The target was an adenosylmethionine decarboxylase, an enzyme of polyamine synthesis, from the TACK group of archaea. Its site lay across a set of beta strands and the adjoining loops, a surface of histidines, aromatic rings and aliphatic side chains interspersed with charged residues.

Target sequence: MSSEIRPKETQVIAELYDVAEKDFLDSPELMKKLLQDAADKSGVKVLHIHVHEFEPYGVSGFLMTDKGYVAIHTWPEHSYATINIVSFSEPSWSWDMYKIMVKFLKPGQQSAVEIKSGLDFR

Starting minibinder, 64 residues: MDEFIEAVRRTDRPSAVLLAFVEDLAERSGSDEEYDDEIWRLFREYEALQAERAAALGIRFFGQ

A model of the two together, with the target as the first chain:
Amino acid sequence: MSSEIRPKETQVIAELYDVAEKDFLDSPELMKKLLQDAADKSGVKVLHIHVHEFEPYGVSGFLMTDKGYVAIHTWPEHSYATINIVSFSEPSWSWDMYKIMVKFLKPGQQSAVEIKSGLDFR
Amino acid sequence: MDEFIEAVRRTDRPSAVLLAFVEDLAERSGSDEEYDDEIWRLFREYEALQAERAAALGIRFFGQ
């Protein structure tokens, strides 16, 4: 029986531009609901949601689940957000959650990359 | 905070450490404001450590 080396974490890093759903970018309550709804669509157990509100604009949202973690940081004055999604279970979950987030936020343009990290090959 | 940083740096599962600290914080927080301040610091620090890791991966790519 051979042991194959695999990443401990798979991360999707994205930038969202021209976000049409601007209210989510500056409302802690709407961001909490977005994160909860995204987790529900993904079928994961929500362990923790936290949204930090900035002055004068913007929020940072964090969702911890049994499959992974989501962070979103917003600049509503620029209709811009960054998303970091880390799967510590199935690598595909990062992309599944990303697609759900995009459906909620409706960016005009997006850019996303995948990074494998942890104790995978350095 | 130093305990958290050391744990994240020493492990092959940084996200598992984050989960453990978040669960411990949620269990022992005395007020909503104290919880909000501490959880925010944990997430910020975790992201900083993950950025450090990503930079190391990028250095490896650029150094080929």

All structures and effects described here came from computation, and none from experiment. Each trial made one or two replacements in the reference, meaning the best binder up to that point.

## Trial 1: D12T+R60L

Both replacements fell in binder loops. Asp12 formed a salt bridge with target Lys8, while Arg60 had no lasting partner. The variant came out behind in the prediction and was dropped. It could not be placed reliably on the target. Loss of the charge pair was a plausible cause, since threonine is neutral, but neither replacement was tested alone.

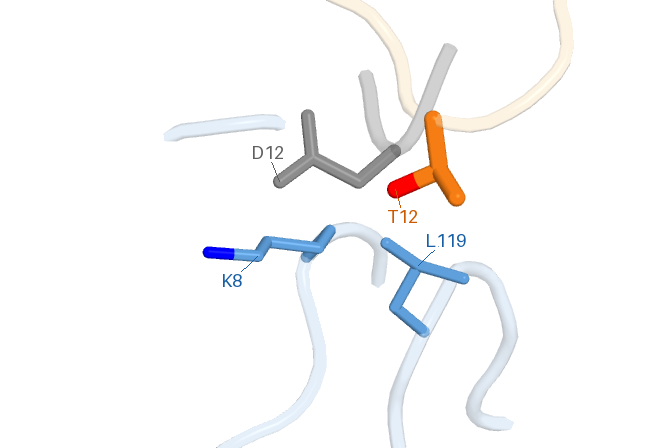
D12T near target Lys8 and Leu119, with the variant overlaid on the earlier pose (old side chain gray, new one orange, target residues blue). Only one of the repeated predictions is pictured each time, with dashes for its possible hydrogen bonds; the text goes by what most predictions agree on, which may be fewer bonds.

## Trial 2: R53Q+A54P

In the binder's third helix, Arg53 grazed target Ser117 and Ala54 grazed target Ile115. Replacing them was computed to be unfavorable, so the reference stood. No dependable binding arrangement emerged. Proline lacks the amide hydrogen that a helix needs, so distortion may have mattered more than these light contacts.

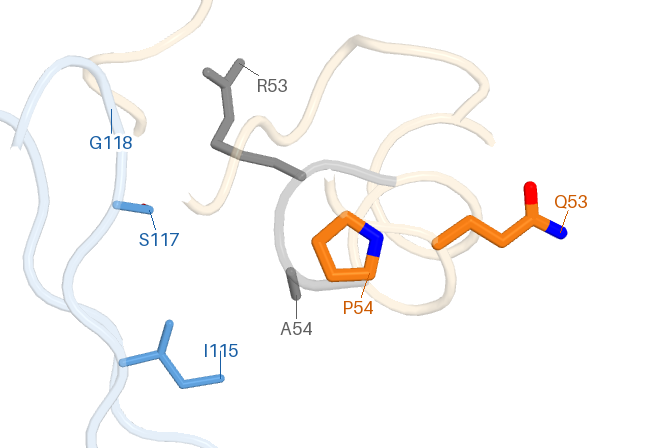
R53Q+A54P overlaid on the earlier pose, beside target Ile115, Ser117 and Gly118.

## Trial 3: W40Y+R60K

Binder Trp40, in the third helix, rested against target His52, Phe54, Ser60 and Phe62, whereas binder Arg60 was unengaged. The prediction was essentially unchanged, and the pair was not kept. Tyr40 retained those contacts except Ser60, and Lys60 just reached target Glu15. One aromatic ring apparently could stand in for another in this setting.

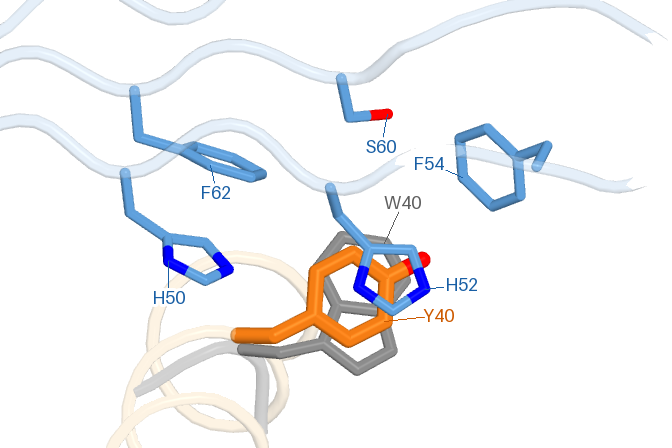
W40Y among target His50, His52, Phe54, Ser60 and Phe62.

## Trial 4: Q50R+R60N

Gln50 of the binder's third helix hydrogen-bonded to target Glu9, and it was replaced along with the idle Arg60. This variant came out about level with the reference, which was retained. Arg50 formed a salt bridge with target Glu9, hydrogen-bonded to Gln11 and touched Val86, while Asn60 found no partner. The richer contacts did not explain the flat result.

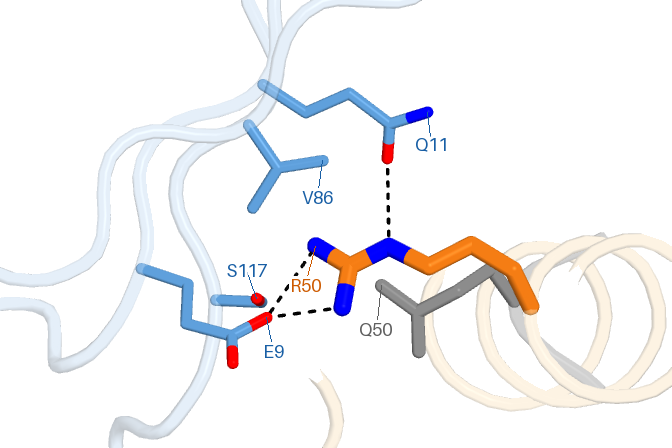
Q50R with target Glu9, Gln11, Val86 and Ser117.

## Trial 5: L19K+Y35K

Leu19, in the binder's second helix, lay against target Leu47 and Met64. Tyr35, in its third helix, hydrogen-bonded to target His48. Together the replacements were predicted to boost binding, and both were carried forward.

Lys19 kept the leucine's partners and also reached target Asp66 and Phe88, while Lys35 made no stable contact. The binder shifted, bringing its Leu18 and Val22 onto target Phe62. Lysine may have suited position 19 by offering a hydrocarbon stem to the nonpolar patch and a positive tip near an aspartate, although its share of the gain was not isolated.

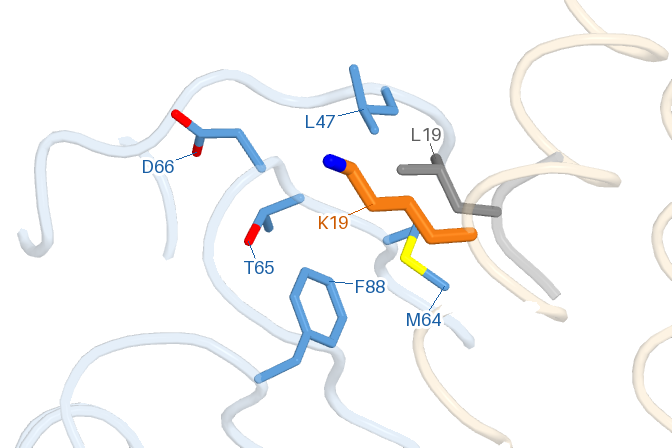
L19K beside target Leu47, Met64, Asp66 and Phe88.

## Trial 6: W40Y

In the shifted reference, binder Trp40 touched target His50, His52 and Ser60 and hydrogen-bonded to His52. Tyrosine on its own came out behind in the prediction, so tryptophan stayed. Tyr40 met both histidines and target Phe62 but lacked the hydrogen bond, and binder Leu18 and Val22 lost contact with Phe62. Either loss might have accounted for the decline.

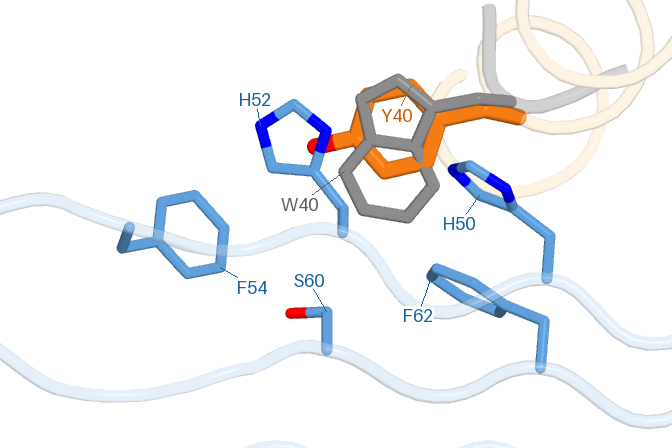
W40Y facing target His50, His52, Ser60 and Phe62.

## Trial 7: W40Q+F43I

Two rings on the binder's third helix were replaced: Trp40, beside target His50 and His52, and Phe43, against target Phe62 and Ala71. The pair was computed to be strongly unfavorable and was discarded. The modelled complex was too uncertain to assign contacts. Glutamine and isoleucine probably could not cover the surface that the broad rings had buried.

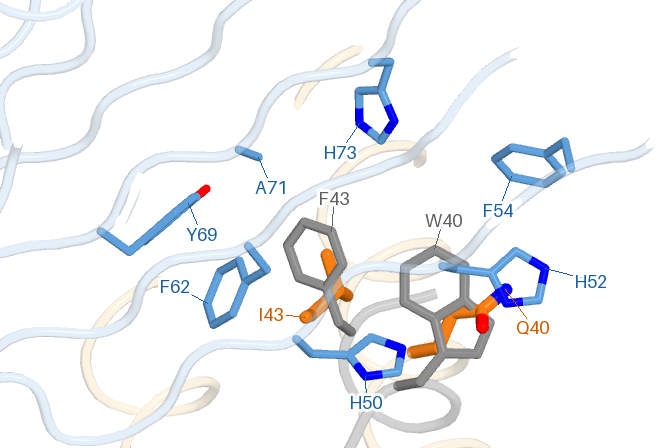
W40Q+F43I with target His50, His52, Phe62 and Ala71.

## Trial 8: W40N+G63N

Binder Trp40, still bonded to target His52, was replaced together with Gly63, which brushed target Trp75 and Thr82 from the binder's C-terminal tail. Predicted binding fell sharply, and the reference held. Again no trustworthy placement was found. Taken with the previous trial, this suggested that position 40 needed an aromatic ring, though a second replacement clouded each case.

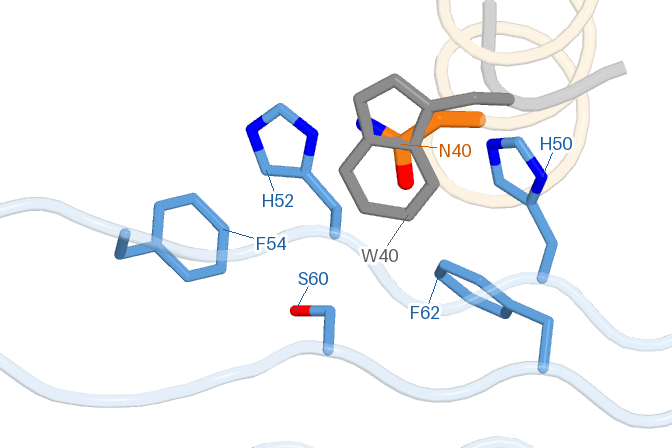
W40N near target His50, His52, Phe54 and Ser60.

## Trial 9: R13A+A54L

Binder Arg13, in a loop, touched target Lys8 and hydrogen-bonded to the backbone of target Phe88. Binder Ala54 by now had no consistent contact. The variant came out ahead in the prediction and became the reference.

Ala13 still touched target Lys8, and Leu54 settled against target Ile13. The new hydrophobic contact may have helped, as may the removal of a positive charge beside a lysine. The trial did not separate the two.

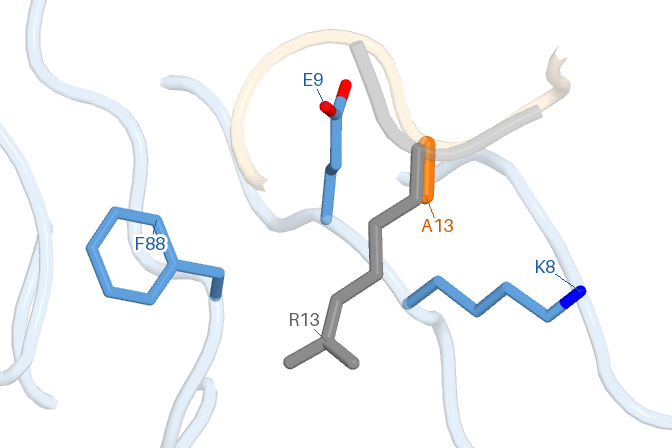
R13A next to target Lys8, Glu9 and Phe88.

## Trial 10: Q64R

Gln64, the binder's last residue, had no regular partner on the target. Arginine there was computed to be favorable and was kept. Arg64 lay against target Phe54, His73 and Trp75 and hydrogen-bonded to the backbones of target Tyr57 and Thr74. Nearby, binder Phe61 gained contacts with target His73 and Asn84. Arginine's flat, charged end can both stack on rings and donate hydrogen bonds, which likely anchored the tail.

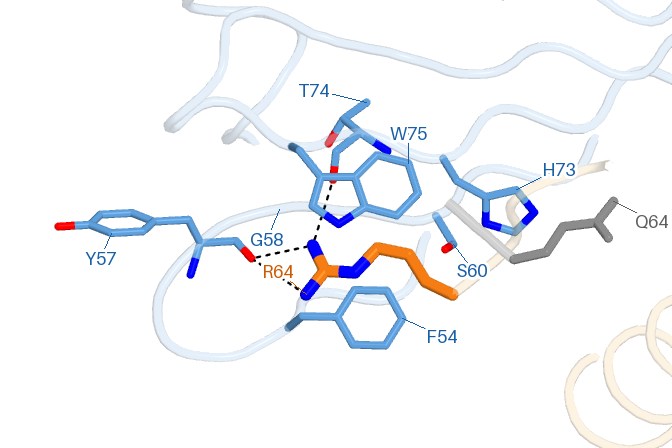
Q64R with target Phe54, Tyr57, His73, Thr74 and Trp75, the old binder overlaid on the new pose.

## Trial 11: E23D+E47R

Glu23, in the binder's second helix, leaned on target Leu47, and Glu47, in its third, hydrogen-bonded to target His73. The replacements were predicted to diminish binding greatly, and neither was adopted. The shorter Asp23 hardly reached Leu47. Arg47 stayed against His73 without the hydrogen bond, and binder Trp40 lost its bond to target His52. Exchanging a negative acceptor for a bulky positive donor was a likely fault, though the shortening could also have contributed.

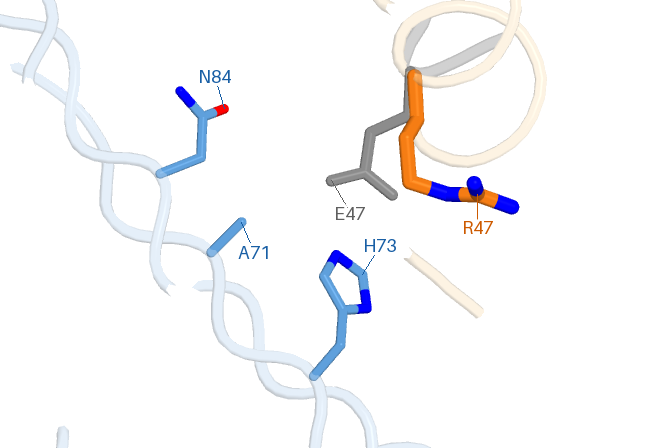
E47R beside target Ala71, His73 and Asn84.

## Trial 12: W40Y+G63I

Binder Trp40 contacted target His50, His52 and Ser60, with a hydrogen bond to His52, while binder Gly63 skimmed target His73 and Trp75. This combination came out ahead in the prediction, and both replacements entered the reference.

Ile63 pressed against target His73. Tyr40 met target His50, His52 and Phe62, and this time it hydrogen-bonded to His52. Since tyrosine alone had fallen behind in Trial 6, either isoleucine supplied the gain or the altered surroundings let tyrosine sit better. A replacement's value can depend on the rest of the binder.

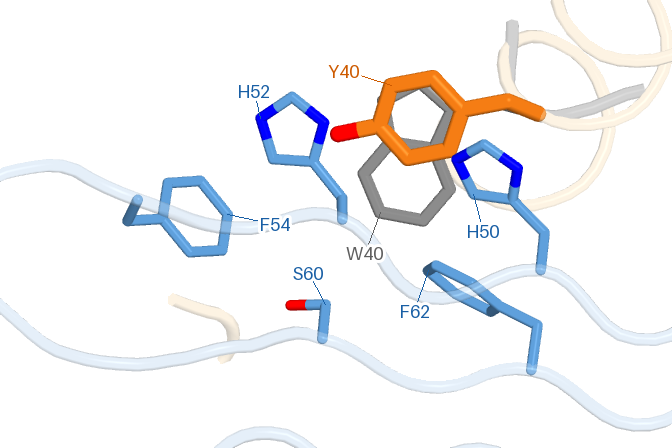
W40Y against target His50, His52 and Phe62.

## Trial 13: F61R+R64Q

In the binder's tail, Phe61 nestled among target Ile13, His73, Thr82, Ile83 and Asn84. Binder Arg64 lay against target Phe54 and Trp75 and formed a salt bridge with Glu77. Changing both was computed to be unfavorable, leaving the reference in place.

Arg61 paired with target Glu15 and made hydrogen bonds, but gave up much of the ring's packing. Gln64 kept the aromatic neighbors yet lost the salt bridge. The new polar contacts apparently did not repay these losses, in line with the preference for Arg64 in Trial 10.

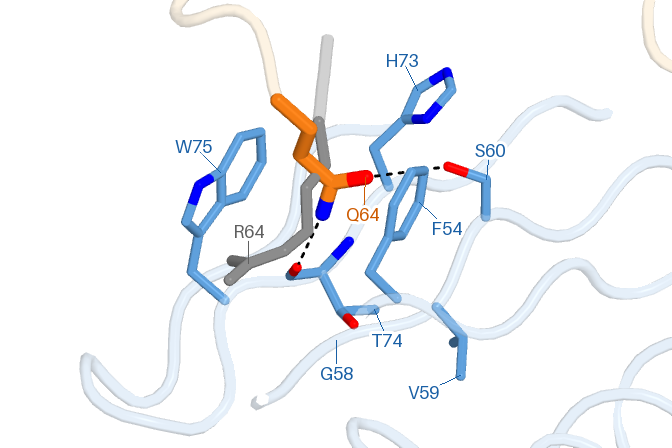
R64Q among target Phe54, Ser60, Thr74 and Trp75.

## Trial 14: R44Y+R53L

On the binder's third helix, Arg44 hydrogen-bonded to target Ser60, and Arg53 had no settled contact. The variant finished far behind in the prediction and was set aside. Neither new side chain engaged the target steadily. The binder moved, its Asp12 losing the salt bridge to target Lys8 while its N-terminus met target Lys45, Leu47 and Met64. Arg44 may have helped hold the helix in register.

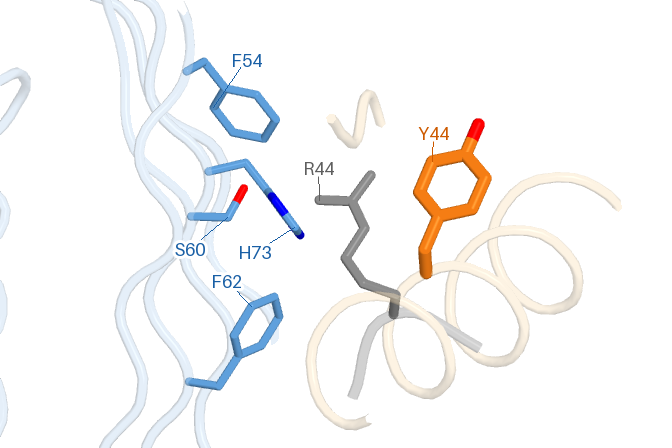
R44Y with target Phe54, Ser60, Phe62 and His73.

## Trial 15: A13D+K19N

Binder Ala13 sat against target Lys8 and Glu9, and binder Lys19 spanned target Leu47, Met64, Asp66 and Phe88. A large loss of binding was predicted, so the reference remained. Asp13 put a negative charge close to target Glu9, and Asn19 made only glancing contact with Leu47 and Met64. Charge repulsion and lost packing were both plausible causes.

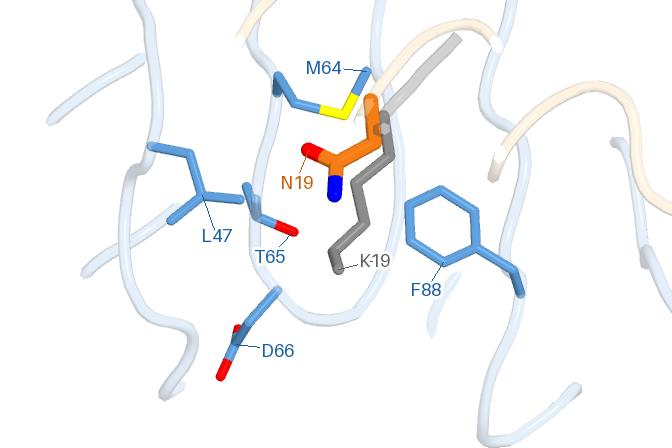
K19N near target Leu47, Met64, Asp66 and Phe88.

## Trial 16: A16Q

Ala16, in the binder's second helix, made a backbone hydrogen bond to target Glu9. Glutamine was computed to be roughly neutral and was not retained. It preserved that bond, added another to the backbone of target Lys8 and touched target Phe88. The cost of ordering a flexible side chain may have offset these additions.

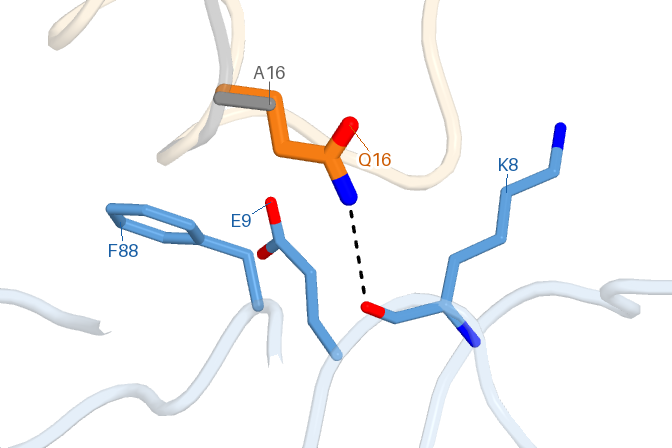
A16Q beside target Lys8, Glu9 and Phe88.

## The final design and the target's preferences

The best design was the reference set in Trial 12, which came out far ahead of the start in the prediction and had a confidently modelled interface. It carried R13A+L19K+Y35K+W40Y+A54L+G63I+Q64R.

Final sequence: MDEFIEAVRRTDAPSAVLKAFVEDLAERSGSDEEKDDEIYRLFREYEALQAERLAALGIRFFIR

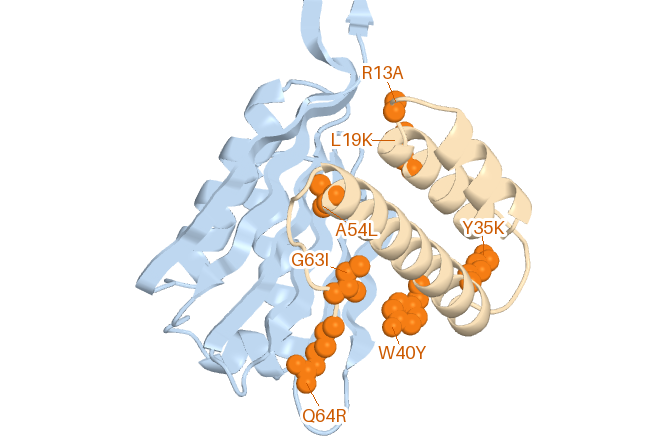
The whole final complex, with the target pale blue, the binder pale orange and side chains that differ from the start as orange spheres.

In the binder's third helix, the predictions favored aromatic residues at positions 40 and 43, over target His50 and Phe62, with the ring at 40 preferably hydrogen-bonded to target His52. Beside them they favored binder Glu47 bonding to target His73 and binder Arg44 to target Ser60. Earlier in the chain, the preferred designs had an acid at 12 for target Lys8, a small neutral residue at 13, and a long lysine at 19 across target Leu47 and Met64.

Toward the C-terminus, the predictions favored hydrophobic side chains at binder positions 54, 61 and 63, around target Ile13 and His73, and arginine at 64 against target Phe54 and Trp75. That arginine was the only gain traced to a single replacement, and the other preferences rested mostly on pairs. The changes to avoid, as far as those pairs showed, were proline in the third helix, smaller side chains in place of its central rings, charge reversal at binder position 47, an acid beside target Glu9, and the exchange of close packing for extra polar contacts.